Shaping a nanobody against a NUDIX domain protein

The target was a NUDIX domain-containing protein from Marinilabiliaceae, and the binder was a nanobody of 126 residues.

Target sequence: MDGSFNIRVYGLCVREGYILLSDEVFQGIEMTKFPGGGLEYGEGTVACLHREFEEERIGKVRSLTHYYTTDFFQAALFFEKTQLLSIYYLVDVEPRADFPVCNRAQFSLGSGGQQLRWVRLQELRAEDLTFPIDRKVVELLQSDAALLS

Starting nanobody: QVQLQESGGGLVQAGGSLRLSCAASGNTSGILVMGWYRQAPGKERELVASIFRDGKTNYADSVKGRFTISRDNAKNTVYLQMNSLKPEDTAVYYCAAAEGPVDPDGGYYFDEDVYWGQGTQVTVSS

The site included a hydrophobic target loop bearing Leu77, Phe78 and Phe79, strands bearing the charged Arg8, Glu24 and Lys33, and patches around Phe26 and Phe131. The starting nanobody surrounded Phe78 with framework and CDR residues and spread CDR3 over much of the remainder. Numbering is sequential along each chain and follows no antibody scheme.

Every structure and binding outcome here was predicted by computation, not measured. Each trial altered the best design so far, called the parent sequence, and was compared with it.

1. The first trial changed Val33 to Ala in CDR1, and Asp105 to Arg and Gly106 to Asp in CDR3. The variant was predicted to bind more strongly than the parent sequence. Ala33 kept the contact with target Phe78. Positions 105 and 106 had only grazed the target, but Arg105 now formed a salt bridge with its Glu24 and lay against Phe26, while Asp106 paired with its Arg8 and Lys33. Better charge matching probably helped, although this trial alone could not divide the credit. All three changes were carried forward.

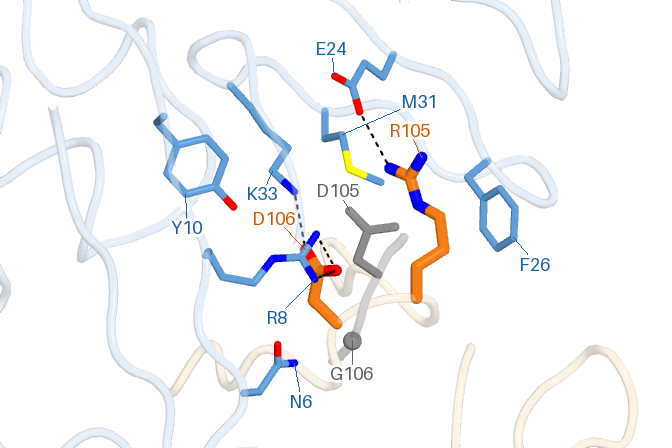
Asp105 to Arg and Gly106 to Asp, with old side chains in gray, new ones in orange, and target residues including Arg8, Glu24, Phe26 and Lys33 in blue. Here and below, any dashes link polar atoms that lie close in one sampled model; the text counts only contacts that most of the models share.

2. Gly35 to Ser, Lys56 to Arg and Gly107 to Tyr came together. Predicted binding was greatly impaired, and the variant could not be placed reliably. In the parent, Gly35 had brushed target Phe78, Lys56 had made no lasting contact, and Gly107 had shared a backbone hydrogen bond with target Leu77. A bulky ring may have prevented that close approach, but the change was not isolated.

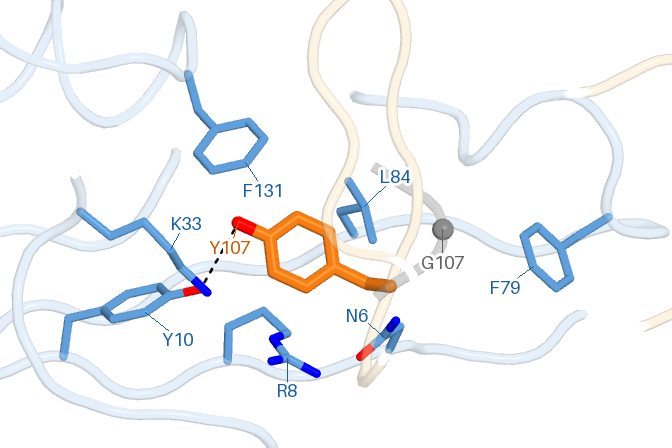
Gly107 to Tyr, with target residues including Arg8, Phe79 and Leu84.

3. For Pro104 to Ser, Asp106 to Gly and Tyr108 to Leu, the prediction was sharply reduced binding. No dependable pose emerged. Pro104 had rested on target Phe26 and Ile29, Asp106 had paired with Arg8 and Lys33, and Tyr108 had lain against Leu84 and Phe131. Losing the rigidity, the charge or the aromatic ring could each have contributed.

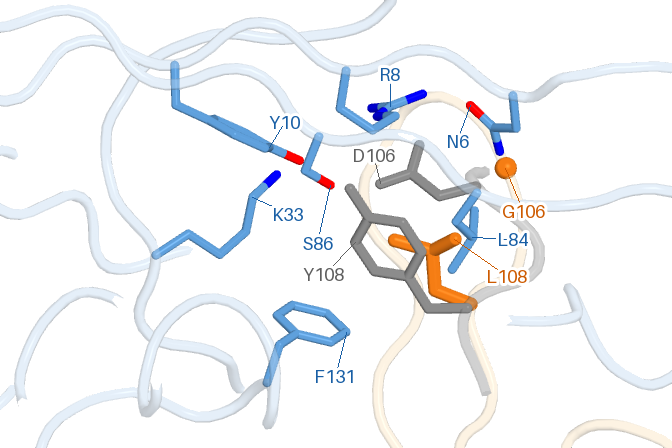
Tyr108 to Leu and Asp106 to Gly, with target residues including Arg8, Lys33, Leu84 and Phe131.

4. The thing to know about Asp103 to Leu was that it severely weakened the modelled interaction. This CDR3 aspartate had touched target Met31 and Phe131 and formed a salt bridge with Lys33. Leucine offered no charge to the lysine, a plausible cause, though the variant's pose was too uncertain to confirm it.

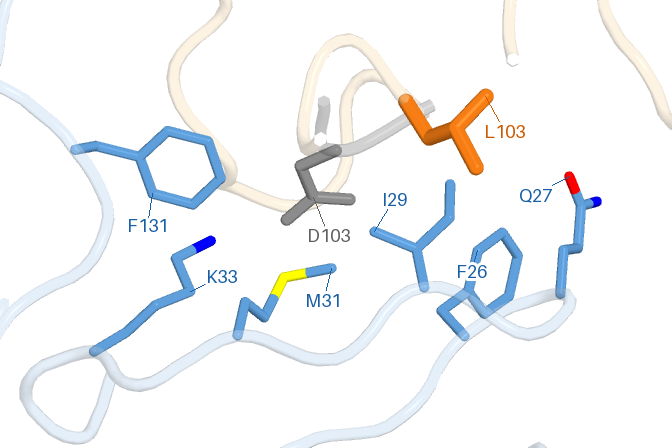
Asp103 to Leu, laid onto the parent's pose, with target residues including Met31, Lys33 and Phe131.

5. When Phe110 was changed to Asp in CDR3, predicted affinity rose. Both side chains lay against target Pro132, so that contact did not require a ring. Elsewhere, binder Val102 reached target Leu77, and binder Tyr108 gained a hydrogen bond to Ser86. An acid may have suited the neighbourhood of target Arg135, although no salt bridge appeared at this stage. The change was kept.

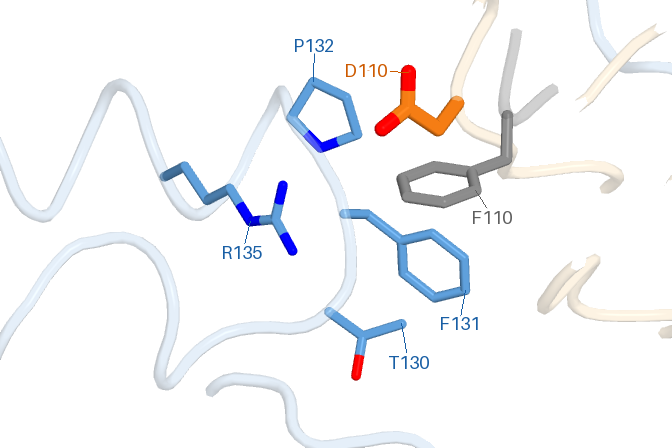
Phe110 to Asp, with target Thr130, Phe131, Pro132 and Arg135.

6. The variant combining Gly35 to Trp, Arg105 to Tyr and Tyr108 to Lys was predicted to bind far less strongly than the parent sequence. It had no trustworthy pose. The changes put bulk close to target Phe78, removed the partner of Glu24, and replaced a ring touching Arg8, Tyr10, Leu84, Phe131 and Ile133 with a positive charge. Any of these might have done the damage.

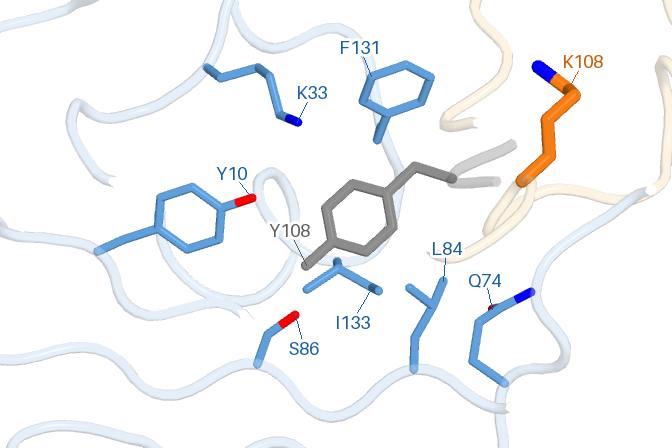
Tyr108 to Lys, laid onto the parent's pose, with target residues including Tyr10, Lys33 and Phe131.

7. With Ala33 changed back to Val, computed binding was impaired. Either residue touched target Phe78, but with valine the contacts from binder Val102 to Leu77 and from binder Tyr108 to Ser86 disappeared, and Tyr108 picked up Gln74 and Pro132. The smaller alanine perhaps let Phe78 settle more comfortably.

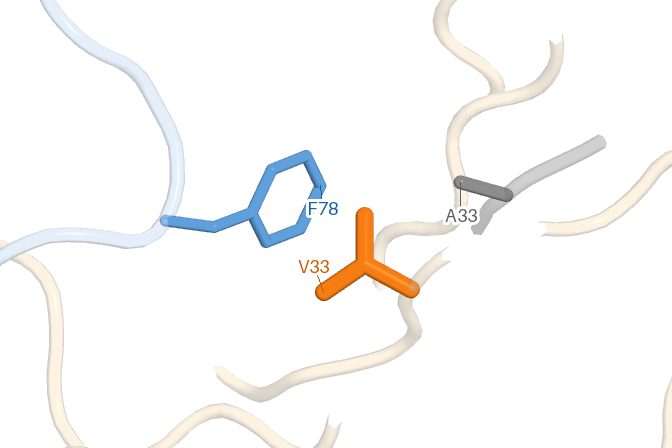
Ala33 to Val, with target Phe78.

8. For Pro104 to Asn, the predicted call was reduced binding. Proline had covered target Phe26, Gln27 and Ile29. Asparagine kept Phe26 and hydrogen-bonded to Gln27 but lost Ile29. The new polar bond apparently did not repay the loss of a nonpolar ring that also restrained CDR3.

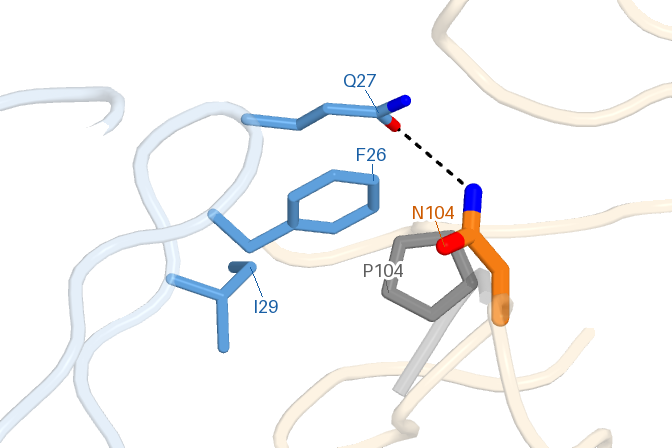
Pro104 to Asn, with target Phe26, Gln27 and Ile29.

9. The main point about reverting Arg105 to Asp was that it weakened the predicted interaction. Arginine had engaged target Glu24 and Phe26, whereas aspartate formed a salt bridge with Arg8 and a backbone hydrogen bond to Asn6. Either charge therefore found a partner, and arginine's advantage may have been that its long side chain also lay against an aromatic ring.

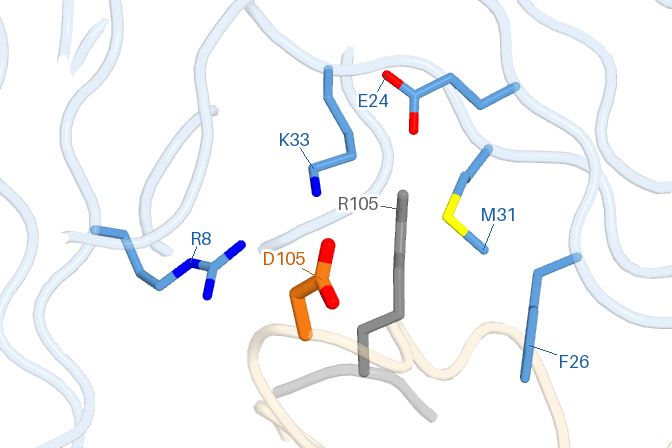
Arg105 to Asp, with target residues including Arg8, Glu24 and Phe26.

10. When Ala33 to Leu was combined with Asp54 to Pro and Asn58 to Asp in CDR2, modelled affinity fell. Leu33 still touched target Phe78, but Pro54 scarcely reached Gln27, and Asp58 lost the hydrogen bond to the Phe78 backbone. Framework contacts with target Glu80 also vanished. The result fitted a preference for a small residue at 33, though the CDR2 changes could equally have explained it.

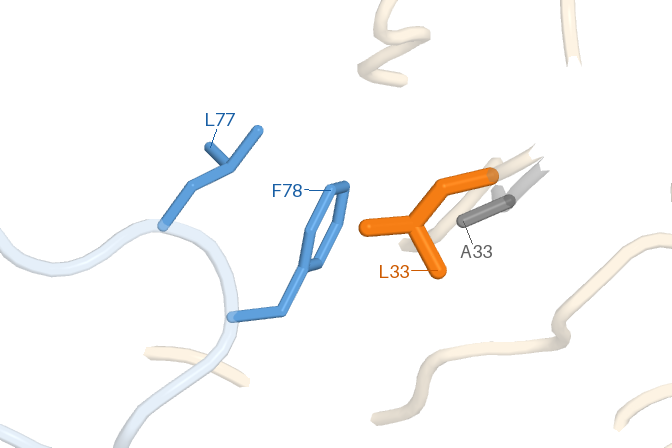
Ala33 to Leu, with target Leu77 and Phe78.

11. The Asp106 to Pro variant was expected to bind much less strongly than the parent sequence, and its placement was unresolved. Aspartate had made salt bridges with target Arg8 and Lys33 and a backbone hydrogen bond to Asn6. Proline, which lacks both the charge and a backbone NH, may also have distorted the loop.

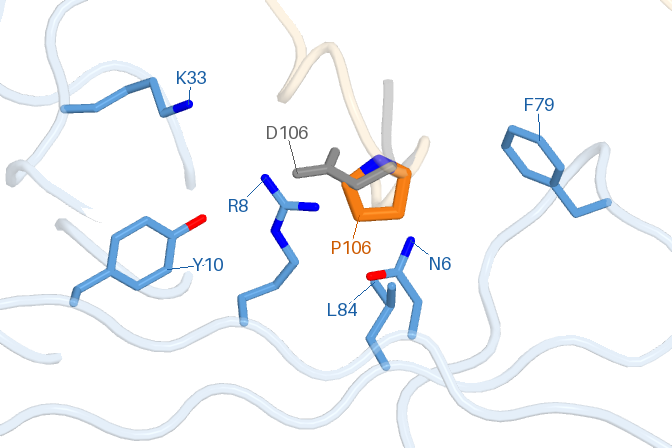
Asp106 to Pro, with target residues including Asn6, Arg8 and Lys33.

12. With Tyr109 changed to Phe in CDR3, predicted binding was impaired. The ring stayed on target Leu77 and added Phe78, but the hydrogen bond to Gln74 was lost, as were the contacts of binder Pro101 with Phe131 and binder Val102 with Leu77. The hydroxyl seemed worth more than the added hydrophobic contact.

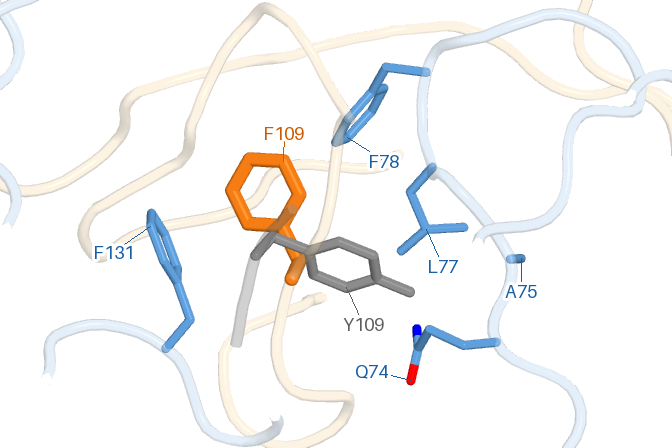
Tyr109 to Phe, with target residues including Gln74, Leu77 and Phe78.

13. For Asp106 to Tyr, the computed verdict was reduced binding. Tyrosine still lay against target Arg8 and hydrogen-bonded to it, but gave up the salt bridges and the backbone bond to Asn6. Together with the proline result, this suggested that an acid suited the position and a neutral polar group only partly replaced it.

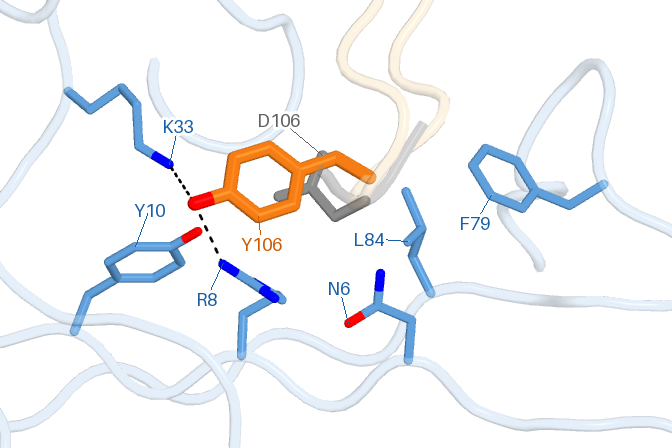
Asp106 to Tyr, with target residues including Asn6, Arg8 and Lys33.

14. The thing to note about Val114 to Phe, late in CDR3, was that it weakened the modelled interaction. Valine had touched target Leu77, and phenylalanine reached Phe78 as well. Elsewhere, binder Lys56 gained Gln27 and binder Ala60 lost Glu80. These contacts did not clearly explain the decline.

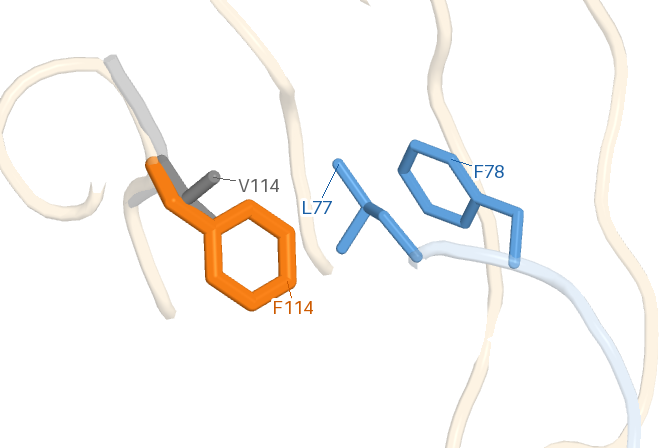
Val114 to Phe, with target Leu77 and Phe78.

15. When Tyr108 was changed to Glu, predicted affinity rose markedly. Glutamate stayed against target Leu84 and Phe131, gave up tyrosine's contacts with Arg8, Tyr10, Ser86 and Ile133, and formed a salt bridge with Lys33. Binder Asp106 released that lysine and settled against target Asn6 and Leu84. Giving Arg8 and Lys33 an acid each probably outweighed both the lost contacts and the nearby negative charge of target Asp134. The change entered the parent sequence.

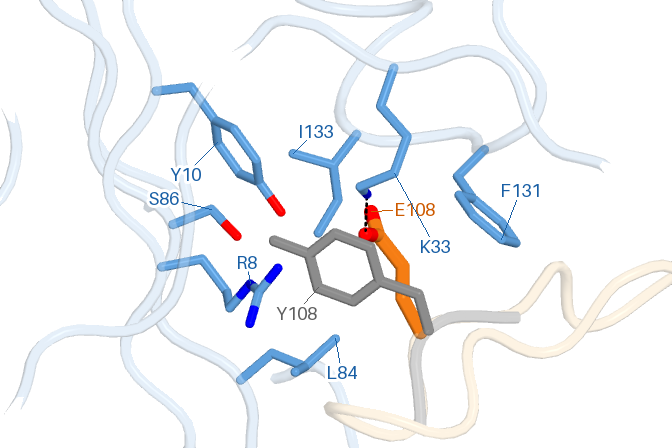
Tyr108 to Glu, with target residues including Arg8, Lys33, Leu84 and Phe131.

16. The Asp54 to Ser variant was predicted to bind about as strongly as the parent sequence. Both residues touched target Gln27 and hydrogen-bonded to it, so the charge appeared unnecessary beside this neutral partner. Asp54 was retained.

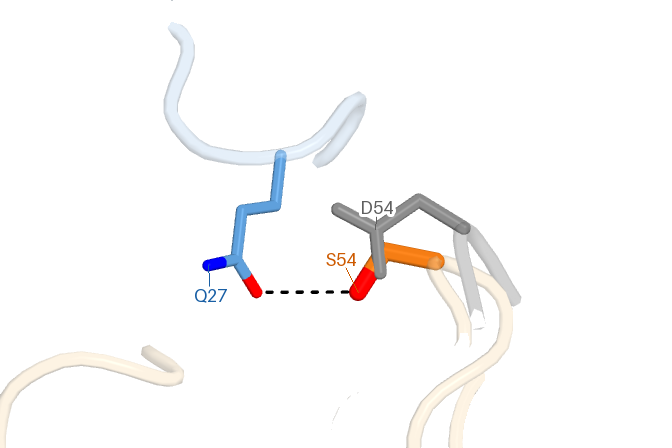
Asp54 to Ser, with target Gln27.

17. With Leu32 changed to Phe in CDR1, computed binding was impaired. Both side chains rested on target Ile29 and no other contact shifted, which left the difference unexplained.

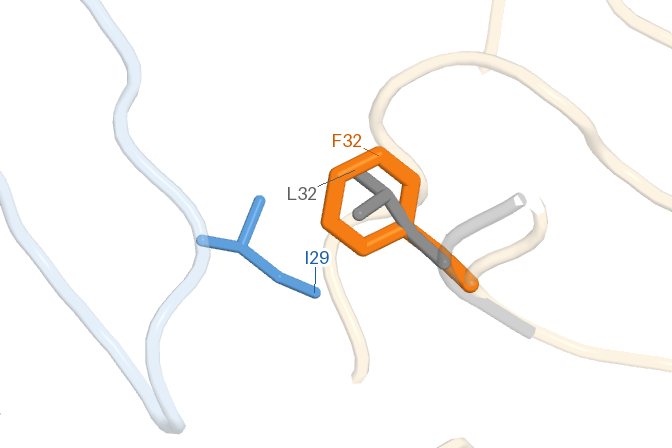
Leu32 to Phe, with target Ile29.

The best design came from trial 15 and was predicted to bind far better than the starting nanobody. It carried Val33 to Ala, Asp105 to Arg, Gly106 to Asp, Tyr108 to Glu and Phe110 to Asp.

Final nanobody: QVQLQESGGGLVQAGGSLRLSCAASGNTSGILAMGWYRQAPGKERELVASIFRDGKTNYADSVKGRFTISRDNAKNTVYLQMNSLKPEDTAVYYCAAAEGPVDPRDGEYDDEDVYWGQGTQVTVSS

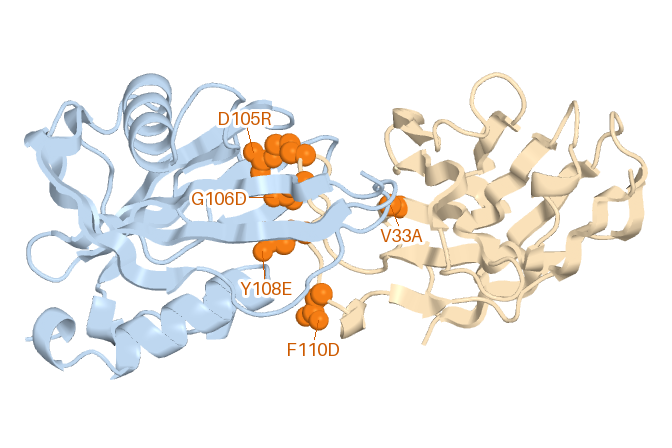
The final complex, with the target in pale blue, the binder in pale orange and the side chains that differ from the start as orange spheres.

Against this target, the predictions favored a CDR3 whose charges matched the site residue by residue. In the final model, binder Arg105 paired with target Glu24, Asp106 with Arg8, Glu108 with Lys33, and Asp110 with Arg135. They also favored keeping binder Asp103 beside target Met31 and Phe131, the rigid Pro104 on Phe26 and Ile29, and tyrosine at 109. Gly107, whose backbone bonded to target Leu77, was probably worth keeping too.

Around target Phe78, the models preferred a small alanine at binder position 33, alongside the untested framework residues Tyr37 and Leu47. Position 54 accepted either aspartate or serine as a hydrogen-bonding partner for target Gln27. The changes to avoid, by these predictions, were added bulk at binder positions 32, 33 and 114, loss of the acid at 103 or 106, and charge reversal at 105.